Mutating an antibody Fv against an Fe-S oxidoreductase

The target is an Fe-S oxidoreductase, possibly a single domain of it, from an unclassified member of Candidatus Omnitrophota.

Target sequence: MIGSFPQFVTQEVCLACNGCCRFSGPNSCWRPKVLKRENFPEFKGHLTDDNYIKTLKYKDAVKCSFFYEIENKCKVYPIRPFECHLYPFLLEKKGDNILLGVHLACPYVQDHRGDKEFDKYVDYLKDFFLGGEAKELLGDYTKIANDYSKHEKEIEDLYIFG

Starting Fv, with VH and VL each numbered sequentially: VH: QVQLVQSGAEVKKPGASVKVSCKASGYTFTLDLAHWVRQAPGQRLEWMGWIDLLGDIKKYSQKFQGRVTITRDTSASTAYMELSSLRSEDTAVYYCAGGSVTGYNLFTLYYWGQGTLVTVSS VL: DIQMTQSPSTLSASVGDRVTITCRASQSLFLVVAWYQQKPGKAPKLLIYDTSRLQSGVPSRFSGSGSGTEFTLTISSLQPDDFATYYCQQSLDQTVTFGQGTKVEIK

The two are predicted to dock like this:
């Protein structure tokens, strides 16, 4: 599986931010989607019929059902879905195309978008998805590609996989 | 600043069980997982399992599934490893080791306890 | 299911030598590895994480590299303190696998 997949944002910064664990509504496209190979027993009862992690009420919005706001932590962090490792990067579906994008609203992206490390990580992701290793590790990873058209101004398209 | 302190050496008979403790201390405690790793005399490191110190998730090595139980006491910042149905081959030094939320990979073992020798003899 | 095979199993070297230890994964996956040093009677110590990143407090003569199935630990100029056993480690499927170790001995 993907337990050692290197993510762009350090775990400390990711947990302090927790922005990707909260959503505007229960049908938000930002909810993590769980791949078939990631459907661990710990997720039982926490997935929608189309394999998104369920949400719970949180103030005027919703949160990931595994996010415990009092403790400010994810209860399944060690086994979190690949999409949670990938954030602030994401896979977009635009027609028949799958694209690599980045969420510009992420504060870490705002601070680091111009850095050499950012460009190197983008190249790493391209190699991972193009080189066949994503399919070997994740199976049909294209299932996490989503329609982000309502958030187009918040996303920079980085690469078209075709 | 993070220190992992393990319980003392144990001598056990075949068929018995052993429970080793691992207490984390330090004013900046950042461990996310507590791992257990053993090493028989002259042998390689052998991973046994981990438990999430922040959550309640655990995984075991297939080799030890059914004989090992890893638990925690969050109020005491302590993890435990219990190995049952001991055999002479279980004579080893048992280490606890910790990942870190400040790192990139939870399964990299940043912090190690001093080790606990468990001797199984008749 | 992934095995990590180190080579050589034992290596004799002199102070000042350049030492290279190789770790090979049984599958061609997009993996990162960690490297540990262990001295007799002591717990292992992390040297390298995420394939090439040096742990705090570890001398710069240690370096790591590799990708795919082949990873290396290099000591650019061996010091007396470096005679020890070295282990590579990977984690796939939220489990941990160590190589069998490489003992670096004084020549």
């Amino acid at each position: 599986m993907i337990g050692s997949f290197p993510q762009f944002v350090t775990q400390e910064v990711c947990l302090a931010c927790n922005g990707c664990c909260r959503f505007s509504g229960p049908n938000s496209c930002w909810r993590p989607k769980v791949l078939k190979r990631e459907n661990f027993p710990e997720f039982k009862g926490h997935l929608t019929d189309d394999n998104y992690i369920k949400t719970l009420k949180y103030k005027d919005a919703v949160k990931c059902s595994f996010f415990y706001e009092i403790e400010n932590k994810c209860k399944v962090y060690p086994i979190r879905p690949f999409e949670c490792h990938l954030y602030p990067f994401l896979l977009e579906k635009k027609g028949d195309n799958i694209l690599l994008g980045v969420h510009l609203a992420c504060p870490y992206v705002q601070d680091h978008r111009g850095d050499k490390e950012f460009d190197k990580y983008v190249d790493y992701l391209k190699d991972f998805f193009l080189g066949g290793e994503a399919k070997e590790l994740l199976g049909d990873y294209t299932k996490i590609a989503n329609d982000y058209s309502k958030h187009e101004k918040e996303i920079e398209d980085l690469y078209i996989f075709g | 600043q993070v220190q992992l302190v393990q319980s003392g050496a144990e001598v056990k008979k075949p068929g018995a069980s052993v429970k080793v403790s691992c207490k984390a201390s330090g004013y900046t405690f950042t461990l996310d997982l507590a791992h257990w790793v053993r090493q028989a005399p002259g042998q390689r490191l052998e991973w046994m399992g981990w438990i999430d110190l922040l959550g309640d998730i655990k995984k075991y090595s297939q080799k030890f599934q059914g004989r090992v139980t890893i638990t925690r006491d969050t109020s005491a910042s302590t993890a435990y490893m219990e190995l049952s149905s001991l055999r002479s081959e279980d004579t080893a030094v048992y280490y606890c080791a910790g990942g870190s939320v400040t790192g990139y990979n939870l399964f990299t073992l940043y912090y190690w306890g001093q080790g606990t020798l468990v001797t199984v003899s008749s | 299911d992934i095995q990590m095979t180190q080579s050589p199993s034992t290596l004799s070297a002199s102070v000042g030598d350049r030492v290279t230890i190789t770790c090979r994964a049984s599958q061609s996956l997009f993996l990162v590895v960690a490297w540990y040093q262990q001295k007799p009677g002591k717990a292992p110590k992390l040297l390298i994480y995420d394939t090439s990143r040096l742990q705090s407090g570890v001398p710069s003569r240690f370096s790591g590299s590799g990708s795919g199935t082949e990873f290396t630990l290099t000591i650019s100029s061996l010091q007396p303190d470096d005679f020890a056993t070295y282990y590579c480690q990977q984690s796939l499927d939220q489990t941990v696998t160590f190589g069998q170790g490489t003992k670096v001995e004084i020549k």

All structures and binding effects described here are computed, and none has been measured.

The first candidate makes one change to the starting Fv, VH D32W, and the predicted outcome for binding is essentially no change. VH D32, in CDR-H1, has no lasting contact with the target, and tryptophan only grazes target K73. A large aromatic ring needs a surface to lie against, and this position seems to offer little. The starting Fv remains the reference, the best design so far.

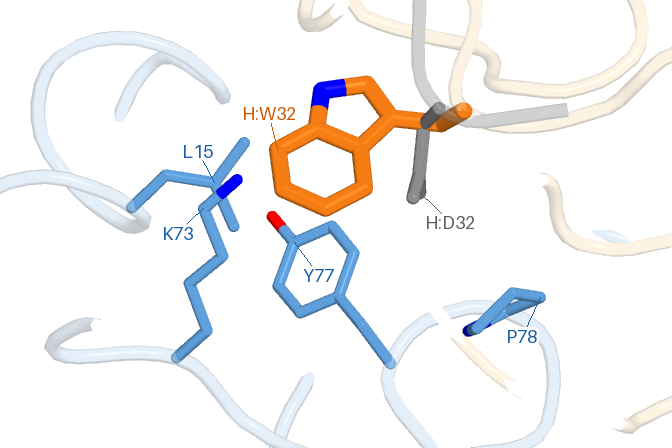
VH D32W near target L15, K73, Y77 and P78, with the old side chain in gray, the new one in orange and target residues in blue. The close-ups each come from a single predicted structure, whose polar contacts are dashed; the text follows the consensus of the predictions, so the two can differ.

The binder with VH F107P is predicted to underperform the reference by a wide margin. VH F107, in CDR-H3, rests against target G3, where the lack of a side chain lets a ring come close to the backbone. With proline, the Fv cannot be placed reliably on the target, so there are no new contacts to read. Proline both removes the ring and constrains the loop, and either could be responsible. F107 stays.

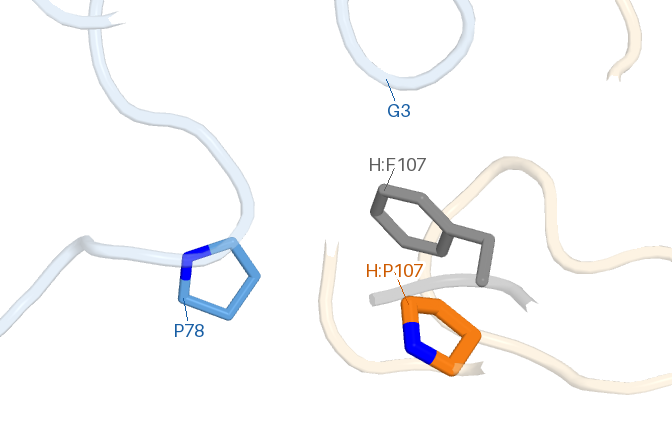
VH F107P with target G3 and P78.

The mutant VH W50V is classed by the prediction as strongly affinity-reducing. VH W50, in CDR-H2, covers target P78 and I79, and the valine version finds no dependable binding position. Proline rings stack well against aromatic faces, and valine is probably too short to cover this nonpolar patch. W50 is kept.

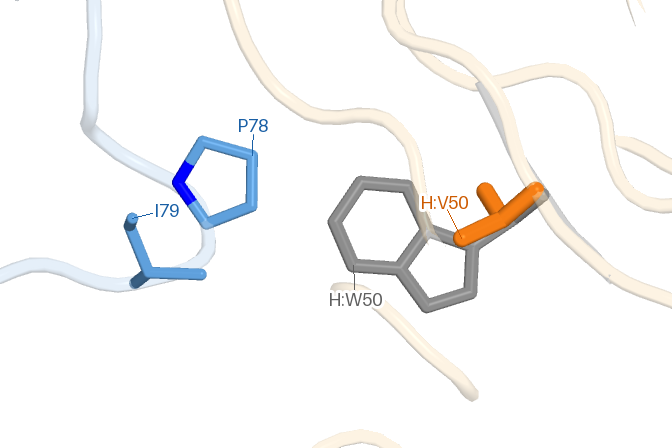
VH W50V, overlaid on the reference pose, with target P78 and I79.

The VH I57W + VL L29R variant shows much poorer predicted binding. VH I57, in CDR-H2, fits against target E42, V76 and I79, while VL L29, in CDR-L1, just brushes target E133. Arginine beside a glutamate looks attractive, but the modelled complex is too uncertain to show any pairing. Tryptophan may crowd the space that isoleucine fills, or arginine may disturb its own loop. The effects cannot be separated, and neither mutation is kept.

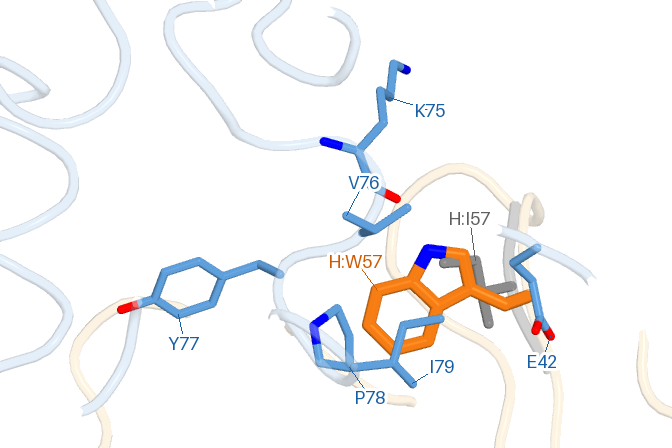
VH I57W, overlaid on the reference pose, with target E42, K75, V76, Y77, P78 and I79.

Two changes are made in CDR-H3, VH S100F + VH L106K, and the predicted outcome is a steep decline in binding. VH S100 lies at the fringe of target Q11, and VH L106 nestles against target Q11, Y77 and P78. The mutant has no well-defined pose. Lysine would bring a charge into a largely nonpolar contact near target R80, while phenylalanine would need far more room than serine. Either could account for the loss, and both are dropped.

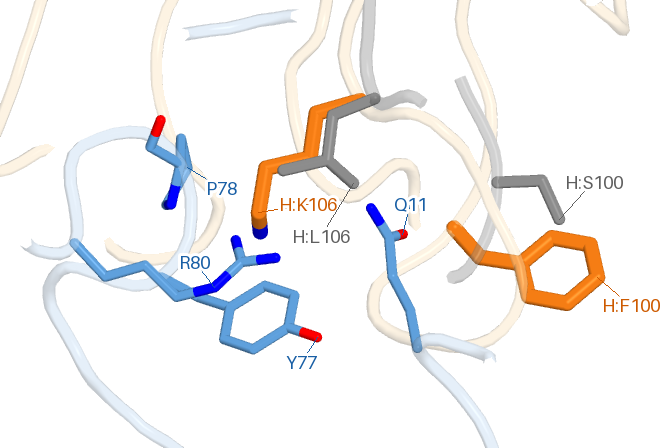
VH S100F + VH L106K, overlaid on the reference pose, with target Q11, Y77, P78 and R80.

The binder with VH L54I + VH N105Y is expected to fall far short of the reference. VH L54, in CDR-H2, leans on target K73, and VH N105, in CDR-H3, sits against target S4. How the mutant would dock is unclear. Isoleucine moves a branch closer to the backbone without adding size, whereas tyrosine adds considerable bulk next to the target's N-terminal loop. The latter is the more drastic change, but this pair cannot assign blame. The reference stands.

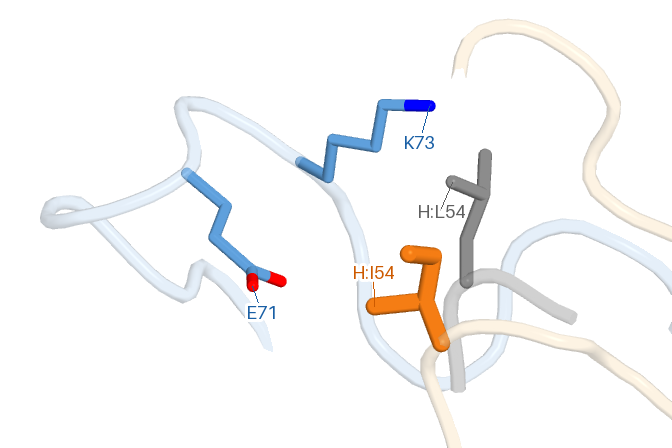
VH L54I with target E71 and K73.

The mutant VH N105Y + VL S28H is predicted to be strongly affinity-reducing. VL S28, in CDR-L1, only skims target E133 and E136, and again no trustworthy complex emerges. VH N105Y has now accompanied a large loss with two different partners, which suggests that tyrosine fits poorly beside target S4. It is not tested alone, so this remains an inference. Neither mutation is carried forward.

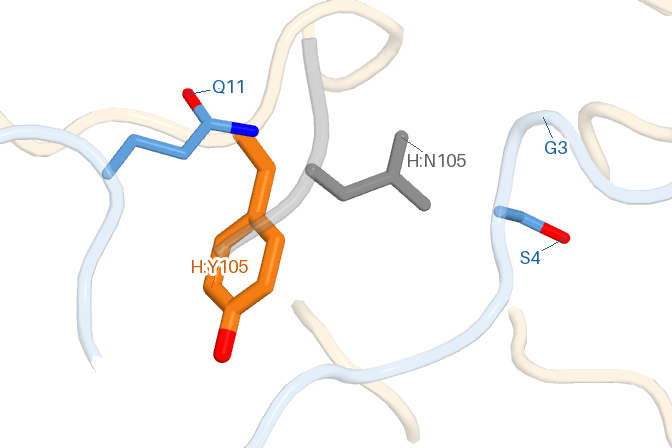
VH N105Y, overlaid on the reference pose, with target G3, S4 and Q11.

The VH D52G variant shows poorer binding in the prediction. VH D52, in CDR-H2, touches target P78, and with glycine the Fv's placement becomes uncertain. Glycine removes that side-chain contact and gives the backbone more freedom, which may loosen the loop that also presents VH L54 and I57. D52 is retained.

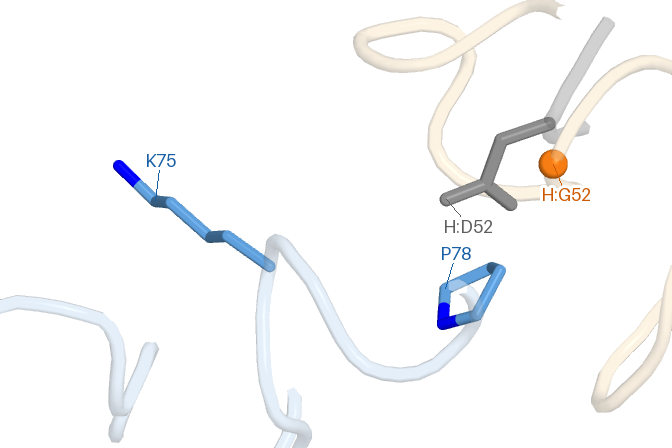
VH D52G with target K75 and P78.

A single change is made next, VH L106F, and the computed outcome is a large drop in binding. The leucine's fit against target Q11, Y77 and P78 gives way to an unresolved pose. Phenylalanine is also hydrophobic, so the likely problem is shape: a flat, rigid ring may not fit where a branched chain does. The earlier lysine result is consistent with a selective site, although it involved a second mutation. L106 stays.

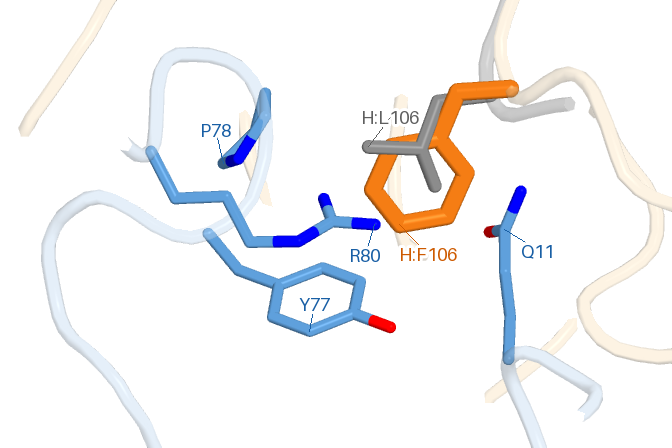
VH L106F with target Q11, Y77, P78 and R80.

The binder with VH I57N + VL F30Y is predicted to perform far below the reference. VH I57 lies against target E42, V76 and I79, and VL F30, in CDR-L1, against target Y124, F128 and E133. The mutant settles on no convincing position. Both mutations add polar groups to substantially nonpolar contacts, where shedding water is costly unless a hydrogen-bond partner is waiting. Either may be at fault, and both are discarded.

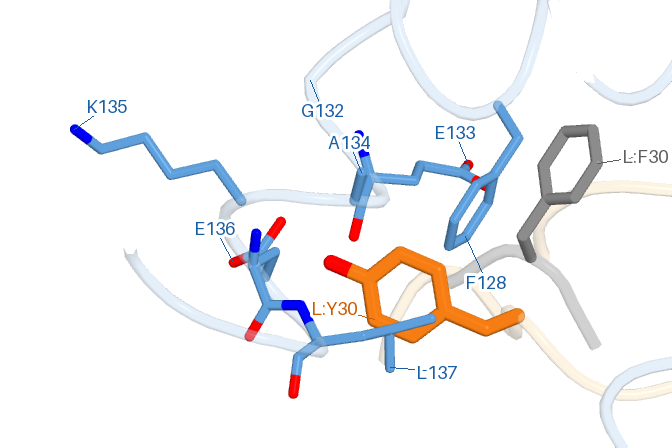
VL F30Y, overlaid on the reference pose, with target F128, G132, E133, A134, K135, E136 and L137.

The mutant VH L54F + VH T102S is classed as affinity-enhancing in the prediction. Where VH L54 meets target K73, the phenylalanine lies against target K75. In CDR-H3, VH T102 presses on target E12, which the smaller serine hardly reaches, and the contact between VH D52 and target P78 also fades. An aromatic face can pair well with the hydrocarbon stretch of a lysine, which may outweigh these losses, but neither mutation is tested alone. This candidate becomes the reference.

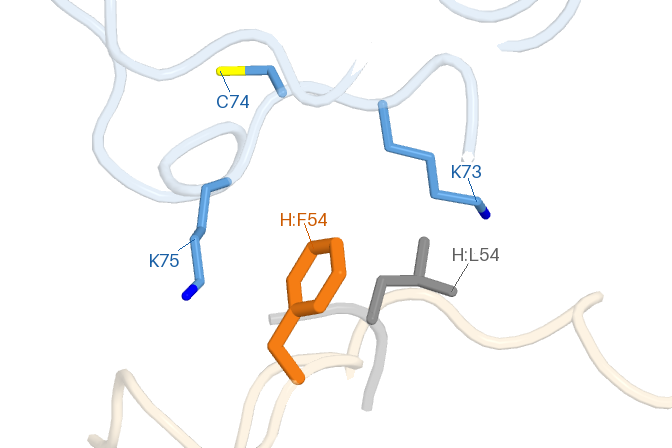
VH L54F with target K73, C74 and K75.

The VL S91A variant shows better predicted binding. VL S91, in CDR-L3, hydrogen-bonds to target S4 through its backbone. Alanine keeps that bond, adds a backbone-to-backbone bond with the same residue and tucks against target G3. Elsewhere, VL V32 gains a backbone bond with target S4, VL L31 meets target F5, and VH Y104 meets target F8. Removing the hydroxyl apparently lets the target's N-terminal loop seat more closely. A91 joins the reference.

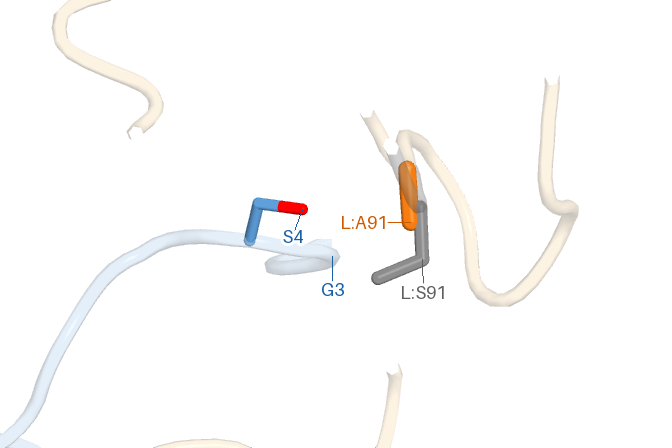
VL S91A with target G3 and S4.

The changes VH L31D + VH V101L come next, and the predicted outcome is an improvement in binding. In CDR-H1, the aspartate preserves the leucine's contact with target L15 and adds a salt bridge to target K73, while the backbone of neighboring VH T30 gains a hydrogen bond to that lysine. In CDR-H3, VH L101 keeps the valine's side-chain contact and backbone bond with target E12, and extends the backbone bonding to target Q11. Both changes look helpful, though this candidate cannot divide the credit. Both enter the reference.

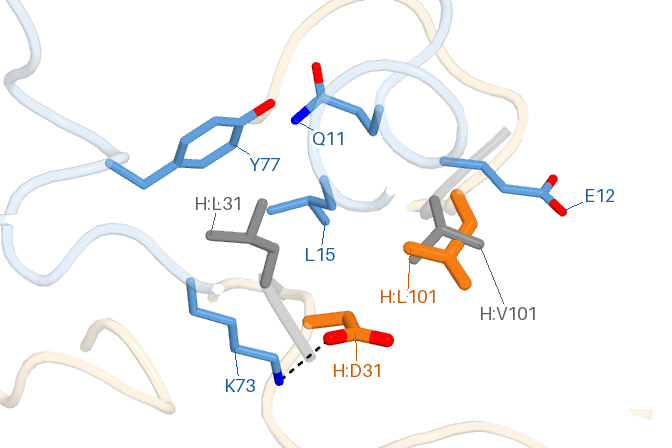
VH L31D + VH V101L with target Q11, E12, L15, K73 and Y77.

The binder with the reversion VH L101V is predicted to underperform the reference. Valine still engages target E12 but loses the backbone bond to target Q11. VH D31 also slips off target L15, and VH Y104 loses its backbone bond to target Q7. This isolates a contribution from leucine in the presence of VH D31. Since the lost bonds belong to the backbone, leucine probably helps by positioning the loop, perhaps because it is longer and branches farther from the main chain. L101 is kept.

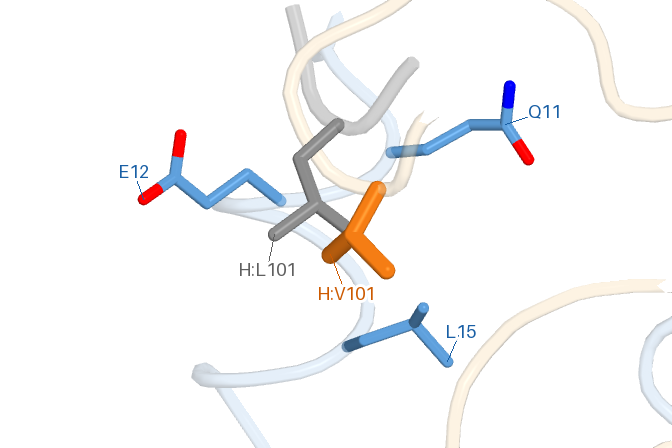
VH L101V with target Q11, E12 and L15.

The mutant VL V32G is computed to be strongly affinity-reducing. VL V32, in CDR-L1, sits against target S4 and P6 and shares a backbone bond with S4. With glycine, the binding arrangement can no longer be trusted. Glycine could make the same bond in principle, so the valine side chain probably matters for filling space and steadying the loop. V32 stays.

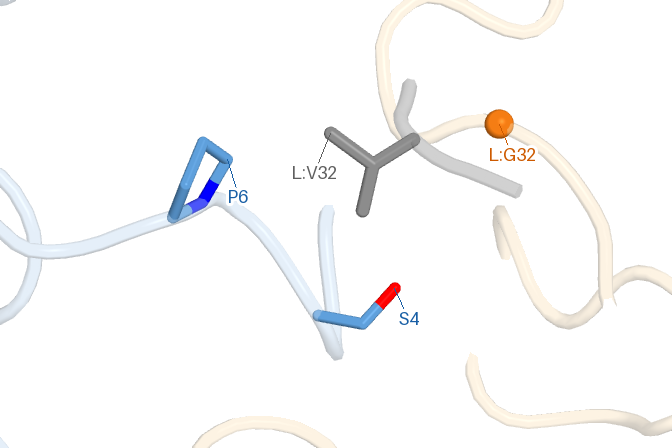
VL V32G with target S4 and P6.

The VH L101S + VL L31I variant shows far poorer predicted binding. VH S101 loses the backbone bonds to target Q11 and E12 and makes only glancing contact with them. VL L31 lies against target S4 and F5, but isoleucine has no consistent contact. VH D31 also loses target L15, and VH Y104 loses target Q7 and F8. The serine result agrees with the reversion in favoring leucine at VH 101, but VL I31 may share the blame. Neither mutation is kept.

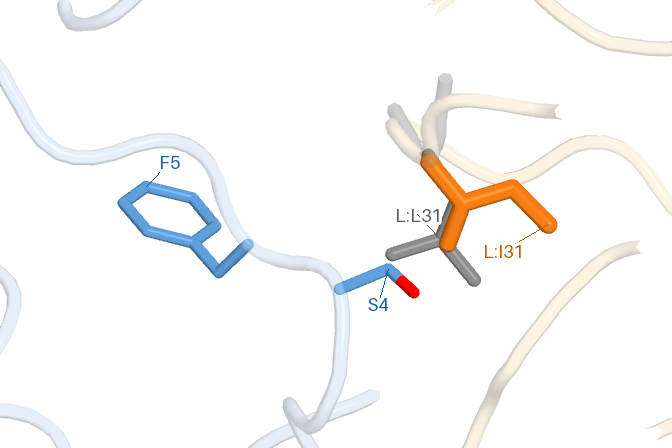
VL L31I with target S4 and F5.

The best design overall carries VH L31D + VH L54F + VH V101L + VH T102S + VL S91A. It is predicted to bind far better than the starting Fv, with moderate confidence in the modelled interface.

Final Fv: VH: QVQLVQSGAEVKKPGASVKVSCKASGYTFTDDLAHWVRQAPGQRLEWMGWIDLFGDIKKYSQKFQGRVTITRDTSASTAYMELSSLRSEDTAVYYCAGGSLSGYNLFTLYYWGQGTLVTVSS VL: DIQMTQSPSTLSASVGDRVTITCRASQSLFLVVAWYQQKPGKAPKLLIYDTSRLQSGVPSRFSGSGSGTEFTLTISSLQPDDFATYYCQQALDQTVTFGQGTKVEIK

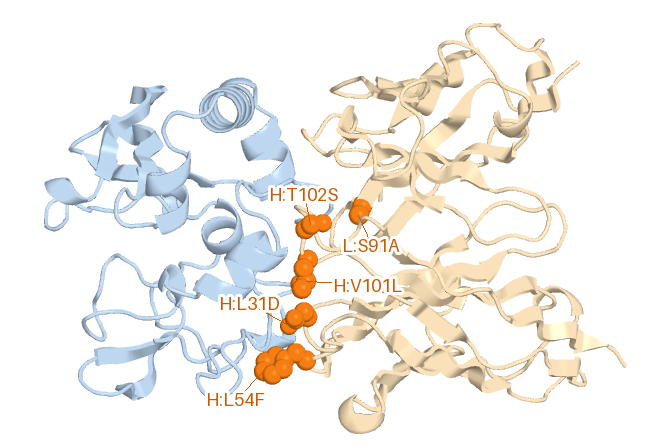
The whole final complex, with the target in pale blue, the Fv in pale orange and side chains that differ from the start as orange spheres.

The predictions favor a binder that follows the backbone of the target's N-terminal stretch closely. Around target G3 to P6, that means a small nonpolar residue at VL 91, valine at VL 32, phenylalanine at VH 107 and probably leucine at VL 31. Farther along, VH Y104 runs beside target Q7 to T10, and leucine at VH 101 supports backbone bonding to target Q11 and E12.

Around target P78 and I79, the models favor closely fitted nonpolar side chains: tryptophan at VH 50, leucine at VH 106 and, less certainly, isoleucine at VH 57. VH D52, which touches P78 again in the final model, is worth keeping. The lysine-bearing target loop appears to suit an acid at VH 31, paired with K73, and an aromatic ring at VH 54, which in the final model contacts Y68, E71 and K73 to K75. On the helical surface, VL F30 covers target Y124 and F128, and VL R53 pairs with target E117, although that salt bridge is untested.

The predictions argue against shrinking VH W50 or VH L101, placing glycine at VH 52 or VL 32, and introducing proline at VH 107 or phenylalanine at VH 106. On the weaker evidence of paired mutations, they also discourage tyrosine at VH 105 and added polarity within the nonpolar contacts.